A single tyrosine, set on a helix among mostly polar neighbours, is the landmark of this site on an HTH cro/C1-type domain-containing protein from Bacillota. The binder is an antibody Fv, numbered sequentially along each chain. All structures and binding effects here are computed, and none has been measured.

Target sequence: MKTITQELLDGLKNADDIKAFLDLHEQDFLSQSLIDYLNELMNEKNITVAQVAKNSGIGEYVYKIFNGERNAKRDTLVAISFGMHLTFEETQLLLRIAKFAILDSRDRRDGIIIYALTHGLSIFECDDLLNNDNLITLV

Starting Fv: VH: EVQLVESGGGLVQPGGSLRLSCAASGYIKSYFYINWVRQAPGKGLEWMGWIYIGTGKTIYADSVKGRFTFSLDTSKSTAYLQMNSLRAEDTAVYYCARSTRIKGMDYWGQGTLVTVSS VL: DIQMTQSPSSLSASVGDRVTITCKASQNIDMGLAWYQQKPGKAPKALIYSASYLHSGVPYRFSGSGSGTDFTLTISSLQPEDFATYYCQQEFDNLLTFGQGTKVEIK

In silico complex, binder last:
Amino acid sequence: MKTITQELLDGLKNADDIKAFLDLHEQDFLSQSLIDYLNELMNEKNITVAQVAKNSGIGEYVYKIFNGERNAKRDTLVAISFGMHLTFEETQLLLRIAKFAILDSRDRRDGIIIYALTHGLSIFECDDLLNNDNLITLV
Amino acid sequence: EVQLVESGGGLVQPGGSLRLSCAASGYIKSYFYINWVRQAPGKGLEWMGWIYIGTGKTIYADSVKGRFTFSLDTSKSTAYLQMNSLRAEDTAVYYCARSTRIKGMDYWGQGTLVTVSS
Amino acid sequence: DIQMTQSPSSLSASVGDRVTITCKASQNIDMGLAWYQQKPGKAPKALIYSASYLHSGVPYRFSGSGSGTDFTLTISSLQPEDFATYYCQQEFDNLLTFGQGTKVEIK
């Protein structure tokens, strides 16, 4: 009896077309739990991928992350959190699912991000705060 | 493999009622939607609405709101379309289709014909 | 509601032709657009989501492009199995809407 990991490995070794294989096995990859959570959040927030792209400041890259084509960086997931109007708690779970360090209130940069999220600021307003404090912006 | 099978279509008189079924098998997650889409003979596709599998929340197109109801029986992996006060213009092939918010309607049933005629 | 208008309503083409179908949205929908293929007597088949992303198993001769209000489906070299009706559909709003369809017929 094979695990899903062993089945994916065997399939990868024998696949003739990597894009077709990746598309066929989309639900089997570990990024699928991130995609599952993003789908649940979009339904709860009543928002579409196109609306997230419009709100997050990272444009077309959102589509590549949501379809599983690209792995998001931590700051990109934080930008998506603003684009989806996520709570602090939803953002922390999103980061944890993606295996990134969650936002840490004892870190000055993360503290500003937490402040912006919890006060309903846009990502652009958050970046203004970061820039005024001479910290690297999200976008 | 995901499969959707519609059933329950047939001939019905104007003013009558009919319930369609959409039996789903394969990979189904709580964040999926079951959409109902109809197509009148010789016409294009008309989206009728969806039901969210996770909560049973529904959205209806204006053309069917008030007369049609979506429901789920998760124990049977089946979605239902209850059609009331049927009119001649409701004559169509009725499809169910699975979707997510990311990839749209990726799997469709083969459709079931509803004919509303005296 | 977001209205979707396809052009042309129909076209005739030969095997091997490059075919282009356009879809216009009544408002900015970013890249929230899908394309479907339907053959007579069959259910629709998903081709493209998010304007340009191919569904699994869709041949690479199909491509989608555009953003905002103007979108294009291209078949680079038409095959006998591609004679069908094509529909666009917006994925931006919670009330989904289809275009009226474009029929591709053999010349």
């Amino acid at each position: 009896m094979k695990t899903i990991t062993q089945e994916l490995l065997d399939g990868l070794k024998n696949a003739d077309d990597i894009k077709a294989f990746l598309d066929l096995h989309e639900q089997d990859f570990l990024s699928q739990s991130l995609i599952d959570y993003l789908n649940e959040l979009m339904n709860e927030k009543n928002i579409t991928v196109a609306q997230v792209a419009k709100n997050s400041g990272i444009g077309e890259y959102v589509y590549k992350i949501f379809n599983g084509e690209r792995n998001a960086k931590r700051d990109t997931l934080v930008a998506i959190s603003f684009g989806m109007h996520l709570t602090f708690e939803e953002t922390q779970l999103l980061l944890r699912i993606a295996k990134f360090a969650i936002l840490d209130s004892r870190d000055r940069r993360d503290g500003i991000i937490i402040y912006a999220l919890t006060h309903g600021l846009s990502i652009f307003e958050c970046d203004d705060l970061l820039n005024n404090d001479n910290l690297i912006t999200l976008v | 493999e995901v499969q959707l099978v519609e059933s329950g279509g047939g001939l019905v008189q104007p003013g009558g009622s009919l319930r369609l079924s959409c039996a789903a098998s394969g990979y189904i997650k709580s964040y999926f939607y079951i959409n109902w889409v109809r197509q009148a003979p010789g016409k294009g596709l008309e989206w009728m609405g969806w039901i969210y599998i996770g909560t049973g929340k529904t959205i209806y197109a204006d053309s069917v709101k008030g007369r049609f109801t979506f429901s789920l029986d998760t124990s049977k992996s089946t979605a239902y379309l209850q059609m009331n006060s049927l009119r001649a213009e409701d004559t169509a092939v009725y499809y169910c289709a699975r979707s997510t918010r990311i990839k749209g309607m990726d799997y469709w049933g083969q459709g079931t014909l509803v004919t509303v005629s005296s | 509601d977001i209205q979707m208008t396809q052009s042309p309503s129909s076209l005739s083409a030969s095997v091997g032709d490059r075919v282009t179908i356009t879809c216009k949205a009544s408002q900015n929908i970013d890249m929230g657009l899908a394309w479907y293929q339907q053959k007579p007597g069959k259910a629709p088949k998903a081709l493209i989501y998010s304007a340009s992303y191919l569904h699994s198993g869709v041949p690479y001769r199909f491509s989608g492009s555009g953003s905002g209000t103007d979108f294009t489906l291209t078949i680079s070299s038409l095959q006998p199995e591609d004679f069908a009706t094509y529909y666009c559909q917006q994925e931006f709003d919670n009330l989904l809407t289809f275009g009226q369809g474009t029929k591709v017929e053999i010349k």

The tyrosine is target Tyr63, initially surrounded by light-chain Asp30, Met31, Ser50 and Tyr53. The heavy chain lies along the target helix carrying Asn39, Met42 and Asn43. This Fv is the first lead.

## Design 1

Heavy-chain Y27Q joins light-chain D30N/S56D. Asp30, in CDR-L1, hydrogen-bonds to and packs against target Tyr63, while Tyr27 and Ser56 make no lasting contact. The combination is expected to reduce affinity. No reliable bound structure emerges, so the cause is unclear, and the starting Fv remains the lead.

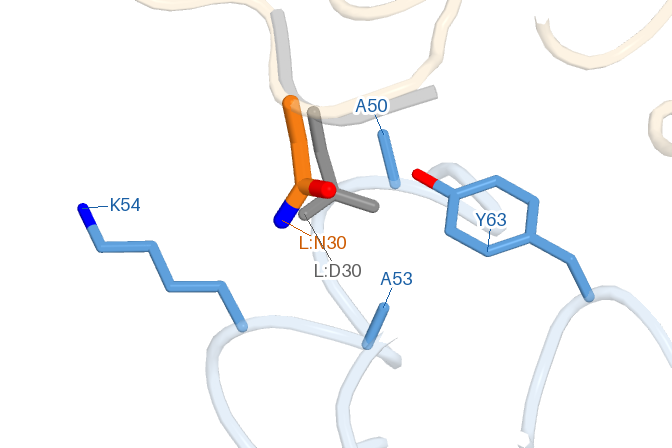
Light-chain D30N near target Ala50, Ala53, Lys54 and Tyr63, with the old side chain gray, the new one orange and target residues blue. Dashes in these pictures mark polar contacts in a single prediction; the text counts only contacts that most of the models share.

## Design 2

Heavy-chain Y27F and light-chain S56K alter CDR-H1 and CDR-L2 residues that have no steady hold on the target. Predicted affinity falls. The binding arrangement is again uncertain, leaving no contacts to explain the loss, and neither substitution is kept.

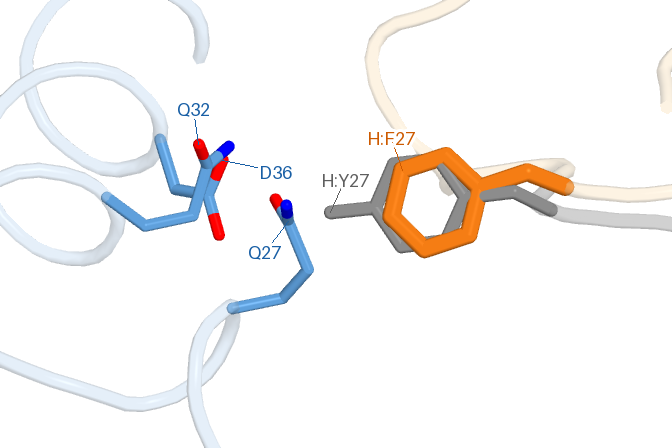
Heavy-chain Y27F with target Gln27, Gln32 and Asp36.

## Design 3

Heavy-chain K57R/R101P accompanies light-chain D30Y. Lys57, in CDR-H2, grazes target Asn43 and Asn46. Arg101, in CDR-H3, lies against target Met42, Asn46 and Ile47 and hydrogen-bonds to Asn46. Asp30 holds target Tyr63.

This design is expected to enhance affinity greatly and becomes the current lead. Arg57 hydrogen-bonds to the backbone of target Asn43, Pro101 packs against Asn39, Met42 and Asn43, and Tyr30 rests on Ala53 and Lys54. Additional hydrogen bonds join the heavy-chain Tyr31 backbone to target Asn43, the light-chain Gly32 backbone to Tyr63, and light-chain Tyr53 to Glu69. Proline may stiffen the loop against the helix, and an aromatic ring suits the hydrocarbon stem of a lysine, but the credit cannot be divided.

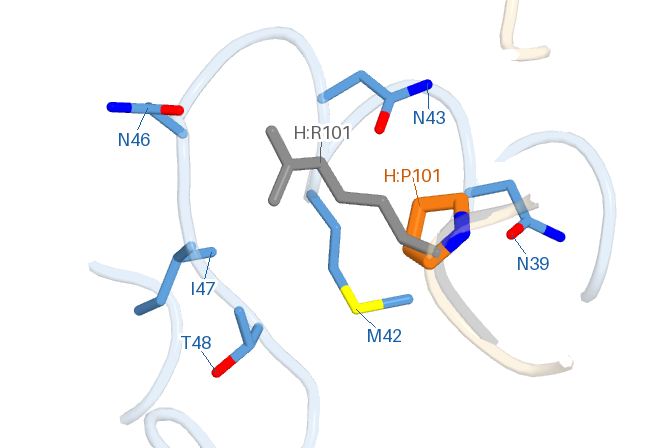
Heavy-chain R101P with target Asn39, Met42, Asn43, Asn46, Ile47 and Thr48.

## Design 4

Heavy-chain T100D is combined with light-chain S52K/F92Y. Thr100 brushes target Asn39, and Ser52 has no stable partner. Phe92, in CDR-L3, covers target Ala50 and Gln51 and bonds to Thr48 through its own backbone.

A large reduction in affinity is predicted, so the lead stands. Lys52 forms a salt bridge with target Glu60, and Tyr92 retains the phenylalanine's contacts. Asp100, however, has no steady partner, and heavy-chain Tyr31, Pro101 and Ile102 each lose an interaction with target Asn39 or Asn43. The new salt bridge may not make up for a looser heavy chain.

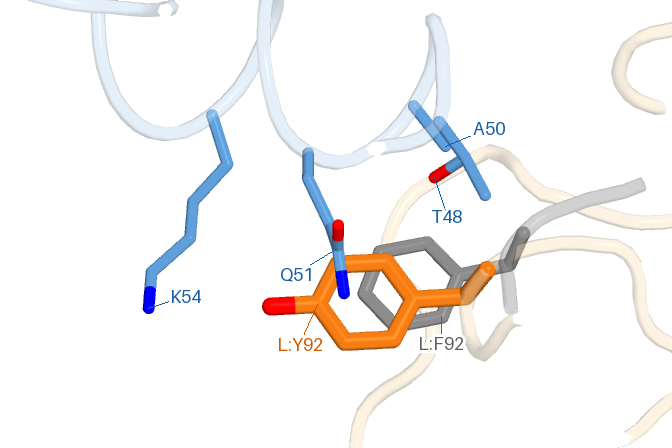
Light-chain F92Y with target Thr48, Ala50, Gln51 and Lys54.

## Design 5

Light-chain Y30N/N94P replaces the ring on target Ala53 and Lys54, along with a CDR-L3 asparagine that hydrogen-bonds to Asn46. The pair is expected to reduce affinity sharply and is dropped. Asn30 bonds to target Tyr63 instead of packing on the lysine, Pro94 merely rests against Asn46, and light-chain Tyr53 loses its bond to Glu69. Proline has no hydrogen-bond donor, which plausibly adds to the cost of losing the ring.

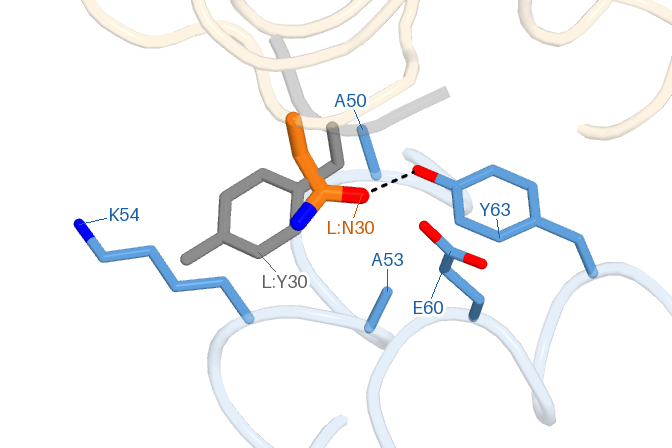
Light-chain Y30N with target Ala50, Ala53, Lys54, Glu60 and Tyr63.

## Design 6

Heavy-chain P101R and light-chain Y30D restore starting residues, removing the proline on target Asn39, Met42 and Asn43 and the tyrosine on Ala53 and Lys54. Expected affinity drops steeply, and the lead is unchanged. The complex cannot be modelled with confidence. Only heavy-chain K57R separates this design from the start, so the gain in design 3 appears to need Pro101, Tyr30 or both.

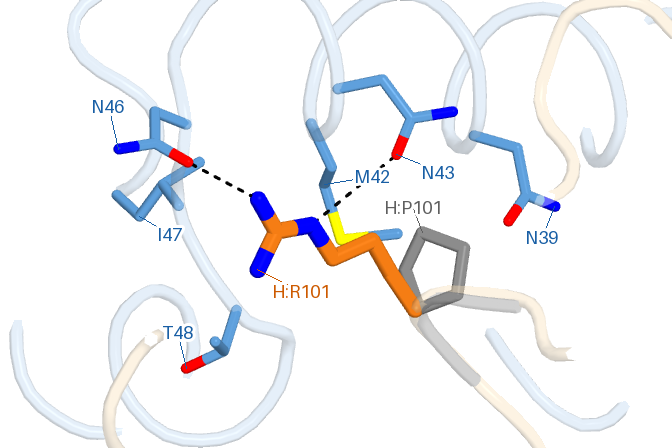
Heavy-chain P101R with target Asn39, Met42, Asn43, Asn46, Ile47 and Thr48.

## Design 7

Heavy-chain Y33N is paired with light-chain H55Q. Tyr33, in CDR-H1, both packs on and hydrogen-bonds to target Asn43, whereas His55 makes no persistent contact.

The pair is expected to enhance affinity substantially, making this the current lead. Asn33 keeps the hydrogen bond with less bulk. Heavy-chain Thr100 now packs on target Asn39, and the Ile102 backbone bonds to that residue too, although a salt bridge from heavy-chain Lys29 to target Asp36 disappears. The smaller side chain may let CDR-H3 settle closer to the helix. Gln55 remains out of contact, but an indirect contribution is possible.

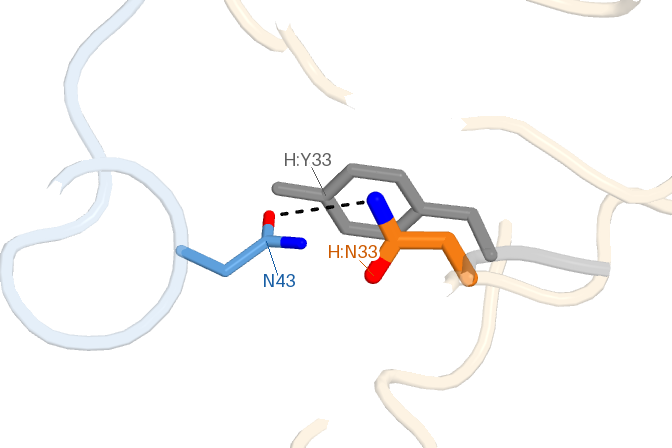
Heavy-chain Y33N with target Asn43.

## Design 8

Heavy-chain I59Y/I102L comes with light-chain F92I. Ile59 only skims target Asn46. Ile102 packs against target Asn39, Met42 and Phe66 and bonds to Asn39 through its backbone, while Phe92 contacts Thr48, Ala50 and Gln51.

Predicted affinity is much lower, and all three are discarded. Tyr59 gains a hydrogen bond to target Asn46, but Leu102 trades its packing on Asn39 and Met42 for Asn67, and Ile92 retains only Ala50. Side-chain shape probably matters here, since both replacements are hydrophobic yet give up contacts.

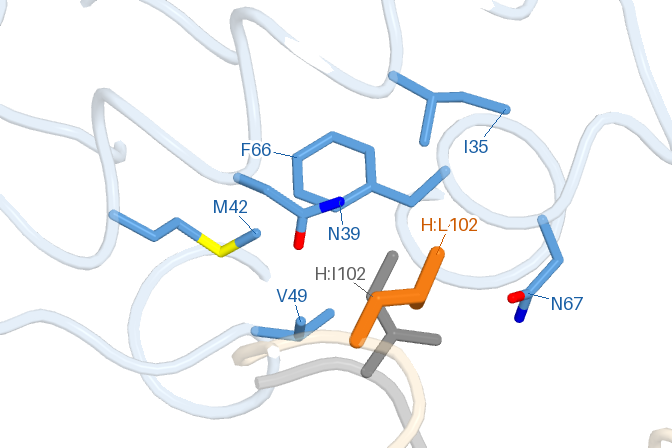
Heavy-chain I102L with target Ile35, Asn39, Met42, Val49, Phe66 and Asn67.

## Design 9

Heavy-chain T100N joins light-chain Y30D/F92Y. In the current lead, Thr100 packs on target Asn39, Tyr30 on Lys54, and Phe92 on Ala50 and Gln51.

The set is expected to reduce affinity and is not adopted. Asn100 hardly reaches target Asn39. Asp30 touches Lys54 and bonds to Tyr63, and Tyr92 extends to Lys54, but light-chain Gly32 and Ser67 lose their bonds to target Tyr63 and Glu60. As in design 5, a direct bond from position 30 to Tyr63 does not seem to compensate for the other changes.

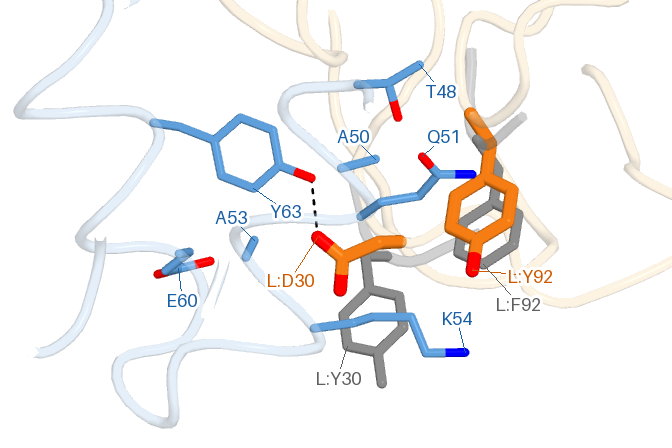
Light-chain Y30D/F92Y with target Thr48, Ala50, Gln51, Ala53, Lys54, Glu60 and Tyr63.

## Design 10

Heavy-chain Y52H/P101T is tested with light-chain M31L. Tyr52 packs on target Asn43 and Glu44 and bonds to the latter, Pro101 covers Asn39, Met42 and Asn43, and Met31 lies against Glu60 and Tyr63.

The calculation points to far weaker binding, and the lead holds. Leu31 reproduces the methionine's contacts, but the shorter His52 loses target Glu44. Thr101 bonds to target Asn39 and packs only on Met42, while heavy-chain Thr100 and Ile102 let go of Asn39. The heavy-chain substitutions are therefore the likelier cause.

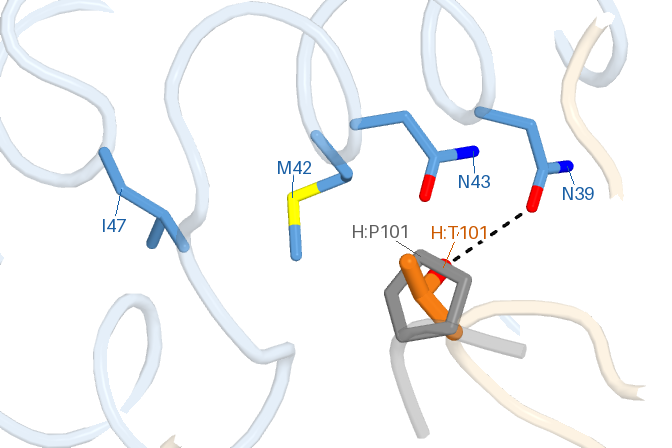
Heavy-chain P101T with target Asn39, Met42, Asn43 and Ile47.

## Design 11

Heavy-chain T100Q/P101N changes adjacent CDR-H3 residues: the threonine resting on target Asn39 and the proline spanning Asn39, Met42 and Asn43. This is expected to reduce affinity markedly, so neither is retained. Both new residues hydrogen-bond to target Asn39, and Asn101 also bonds to Asn43, but their packing shrinks to Met42 alone and heavy-chain Tyr52 loses its bond to Glu44. Flexible amides must shed water to form such bonds, so a compact, rigid fit may be worth more.

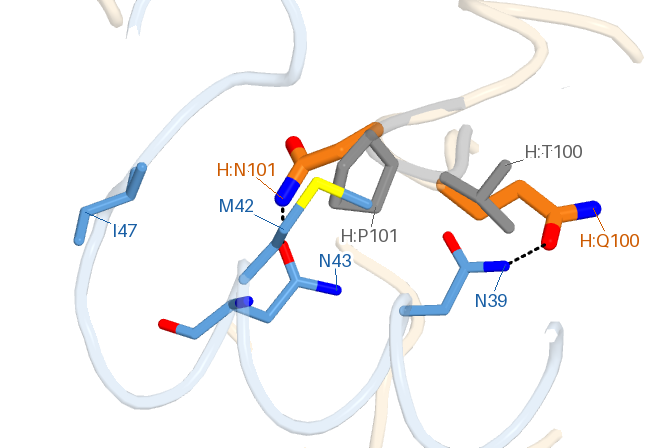
Heavy-chain T100Q/P101N with target Asn39, Met42, Asn43 and Ile47.

## Design 12

Heavy-chain Y27D accompanies light-chain S50Y/F92Y. Tyr27 lightly touches target Asp36, Ser50 sits against Tyr63, and Phe92 covers Ala50 and Gln51.

A large loss of affinity is expected, leaving the lead in place. Tyr50 adds packing on target Val49, and Tyr92 behaves like phenylalanine. Asp27 has no steady contact, and nearby heavy-chain Tyr31 loses its hold on target Asp36 and Asn39. Repulsion between the aspartates could contribute, as could the extra bulk at position 50.

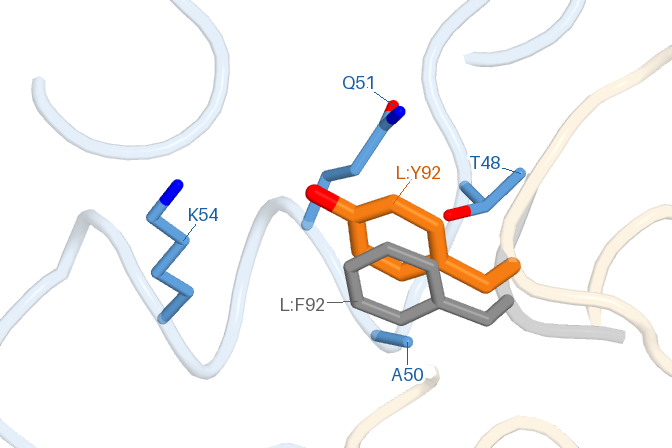
Light-chain F92Y with target Thr48, Ala50, Gln51 and Lys54.

## Design 13

Heavy-chain T55S trims a CDR-H2 residue that grazes target Glu44, and light-chain F92Y adds a hydroxyl to the ring on Ala50 and Gln51. Affinity is expected to stay about the same, and the current lead is kept. Ser55 makes no regular contact, while Tyr92 preserves the packing and the backbone bond to target Thr48. Either ring seems acceptable, suggesting that the losses in designs 4, 9 and 12 come from the accompanying substitutions.

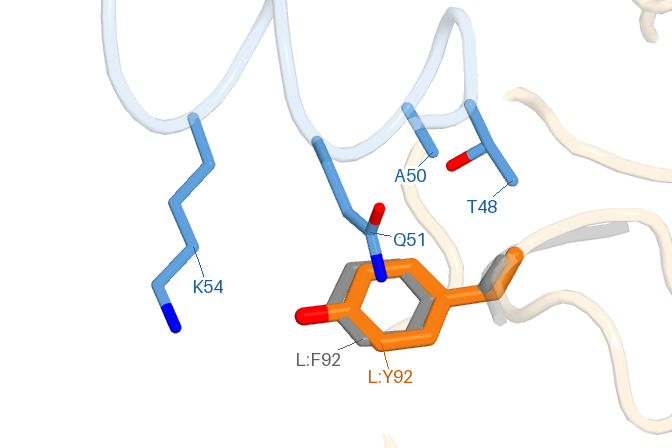
Light-chain F92Y with target Thr48, Ala50, Gln51 and Lys54.

## Design 14

Heavy-chain Y27M and light-chain S50A replace the tyrosine at the edge of target Asp36 and the serine against Tyr63. Together they are expected to reduce affinity and are set aside. Met27 has no steady partner, and Ala50 still packs on target Tyr63. Heavy-chain Lys29 regains its salt bridge to target Asp36, but CDR-H3 loses interactions with Asn39 and Asn43. That shift may explain the result, though the local contacts do not show why it happens.

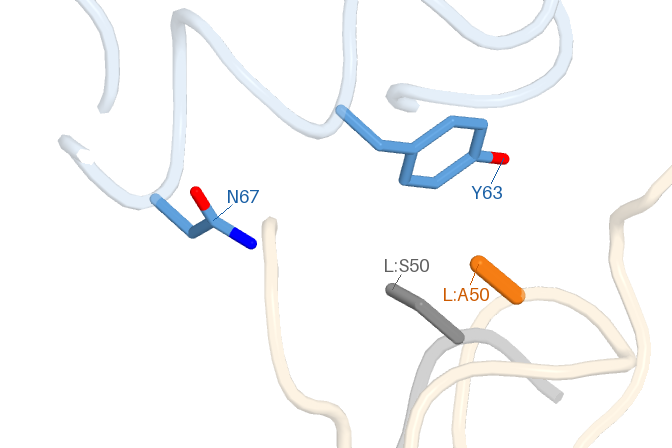
Light-chain S50A with target Tyr63 and Asn67.

## What the predictions favor

Design 7 is the best overall, with a confidently modelled interface and much higher predicted affinity than the start. It carries heavy-chain Y33N/K57R/R101P and light-chain D30Y/H55Q.

Final Fv: VH: EVQLVESGGGLVQPGGSLRLSCAASGYIKSYFNINWVRQAPGKGLEWMGWIYIGTGRTIYADSVKGRFTFSLDTSKSTAYLQMNSLRAEDTAVYYCARSTPIKGMDYWGQGTLVTVSS VL: DIQMTQSPSSLSASVGDRVTITCKASQNIYMGLAWYQQKPGKAPKALIYSASYLQSGVPYRFSGSGSGTDFTLTISSLQPEDFATYYCQQEFDNLLTFGQGTKVEIK

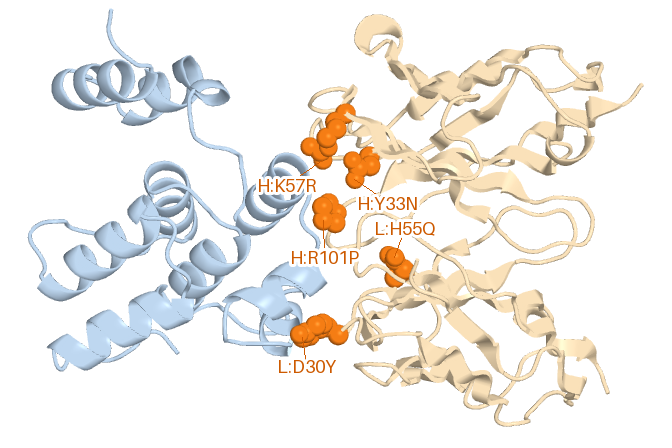
The final complex, with the target pale blue, the binder pale orange and side chains that differ from the start as orange spheres.

The predictions favor a close heavy-chain fit along target Asn39, Met42 and Asn43, with compact Thr100, rigid Pro101 and branched Ile102, which also reaches Phe66. Around this core, heavy-chain Asn33 and Arg57 bond to target Asn43, and Tyr31 and Tyr52 bring rings that hydrogen-bond to Asp36 and Glu44.

On the light chain, they favor Tyr30 against target Lys54, phenylalanine or tyrosine at 92 over Ala50 and Gln51, and Asn94 bonding to Asn46. Target Tyr63 is held by the backbones of light-chain Met31 and Gly32, with small Ser50 alongside.

The changes to avoid, judged mostly from combined substitutions, are polar replacements for heavy-chain Pro101 or light-chain Tyr30, and replacement of heavy-chain Tyr27 or Thr100. An added hydrogen bond or salt bridge does not rescue predicted affinity when the packing around target Asn39 and Asn43 loosens.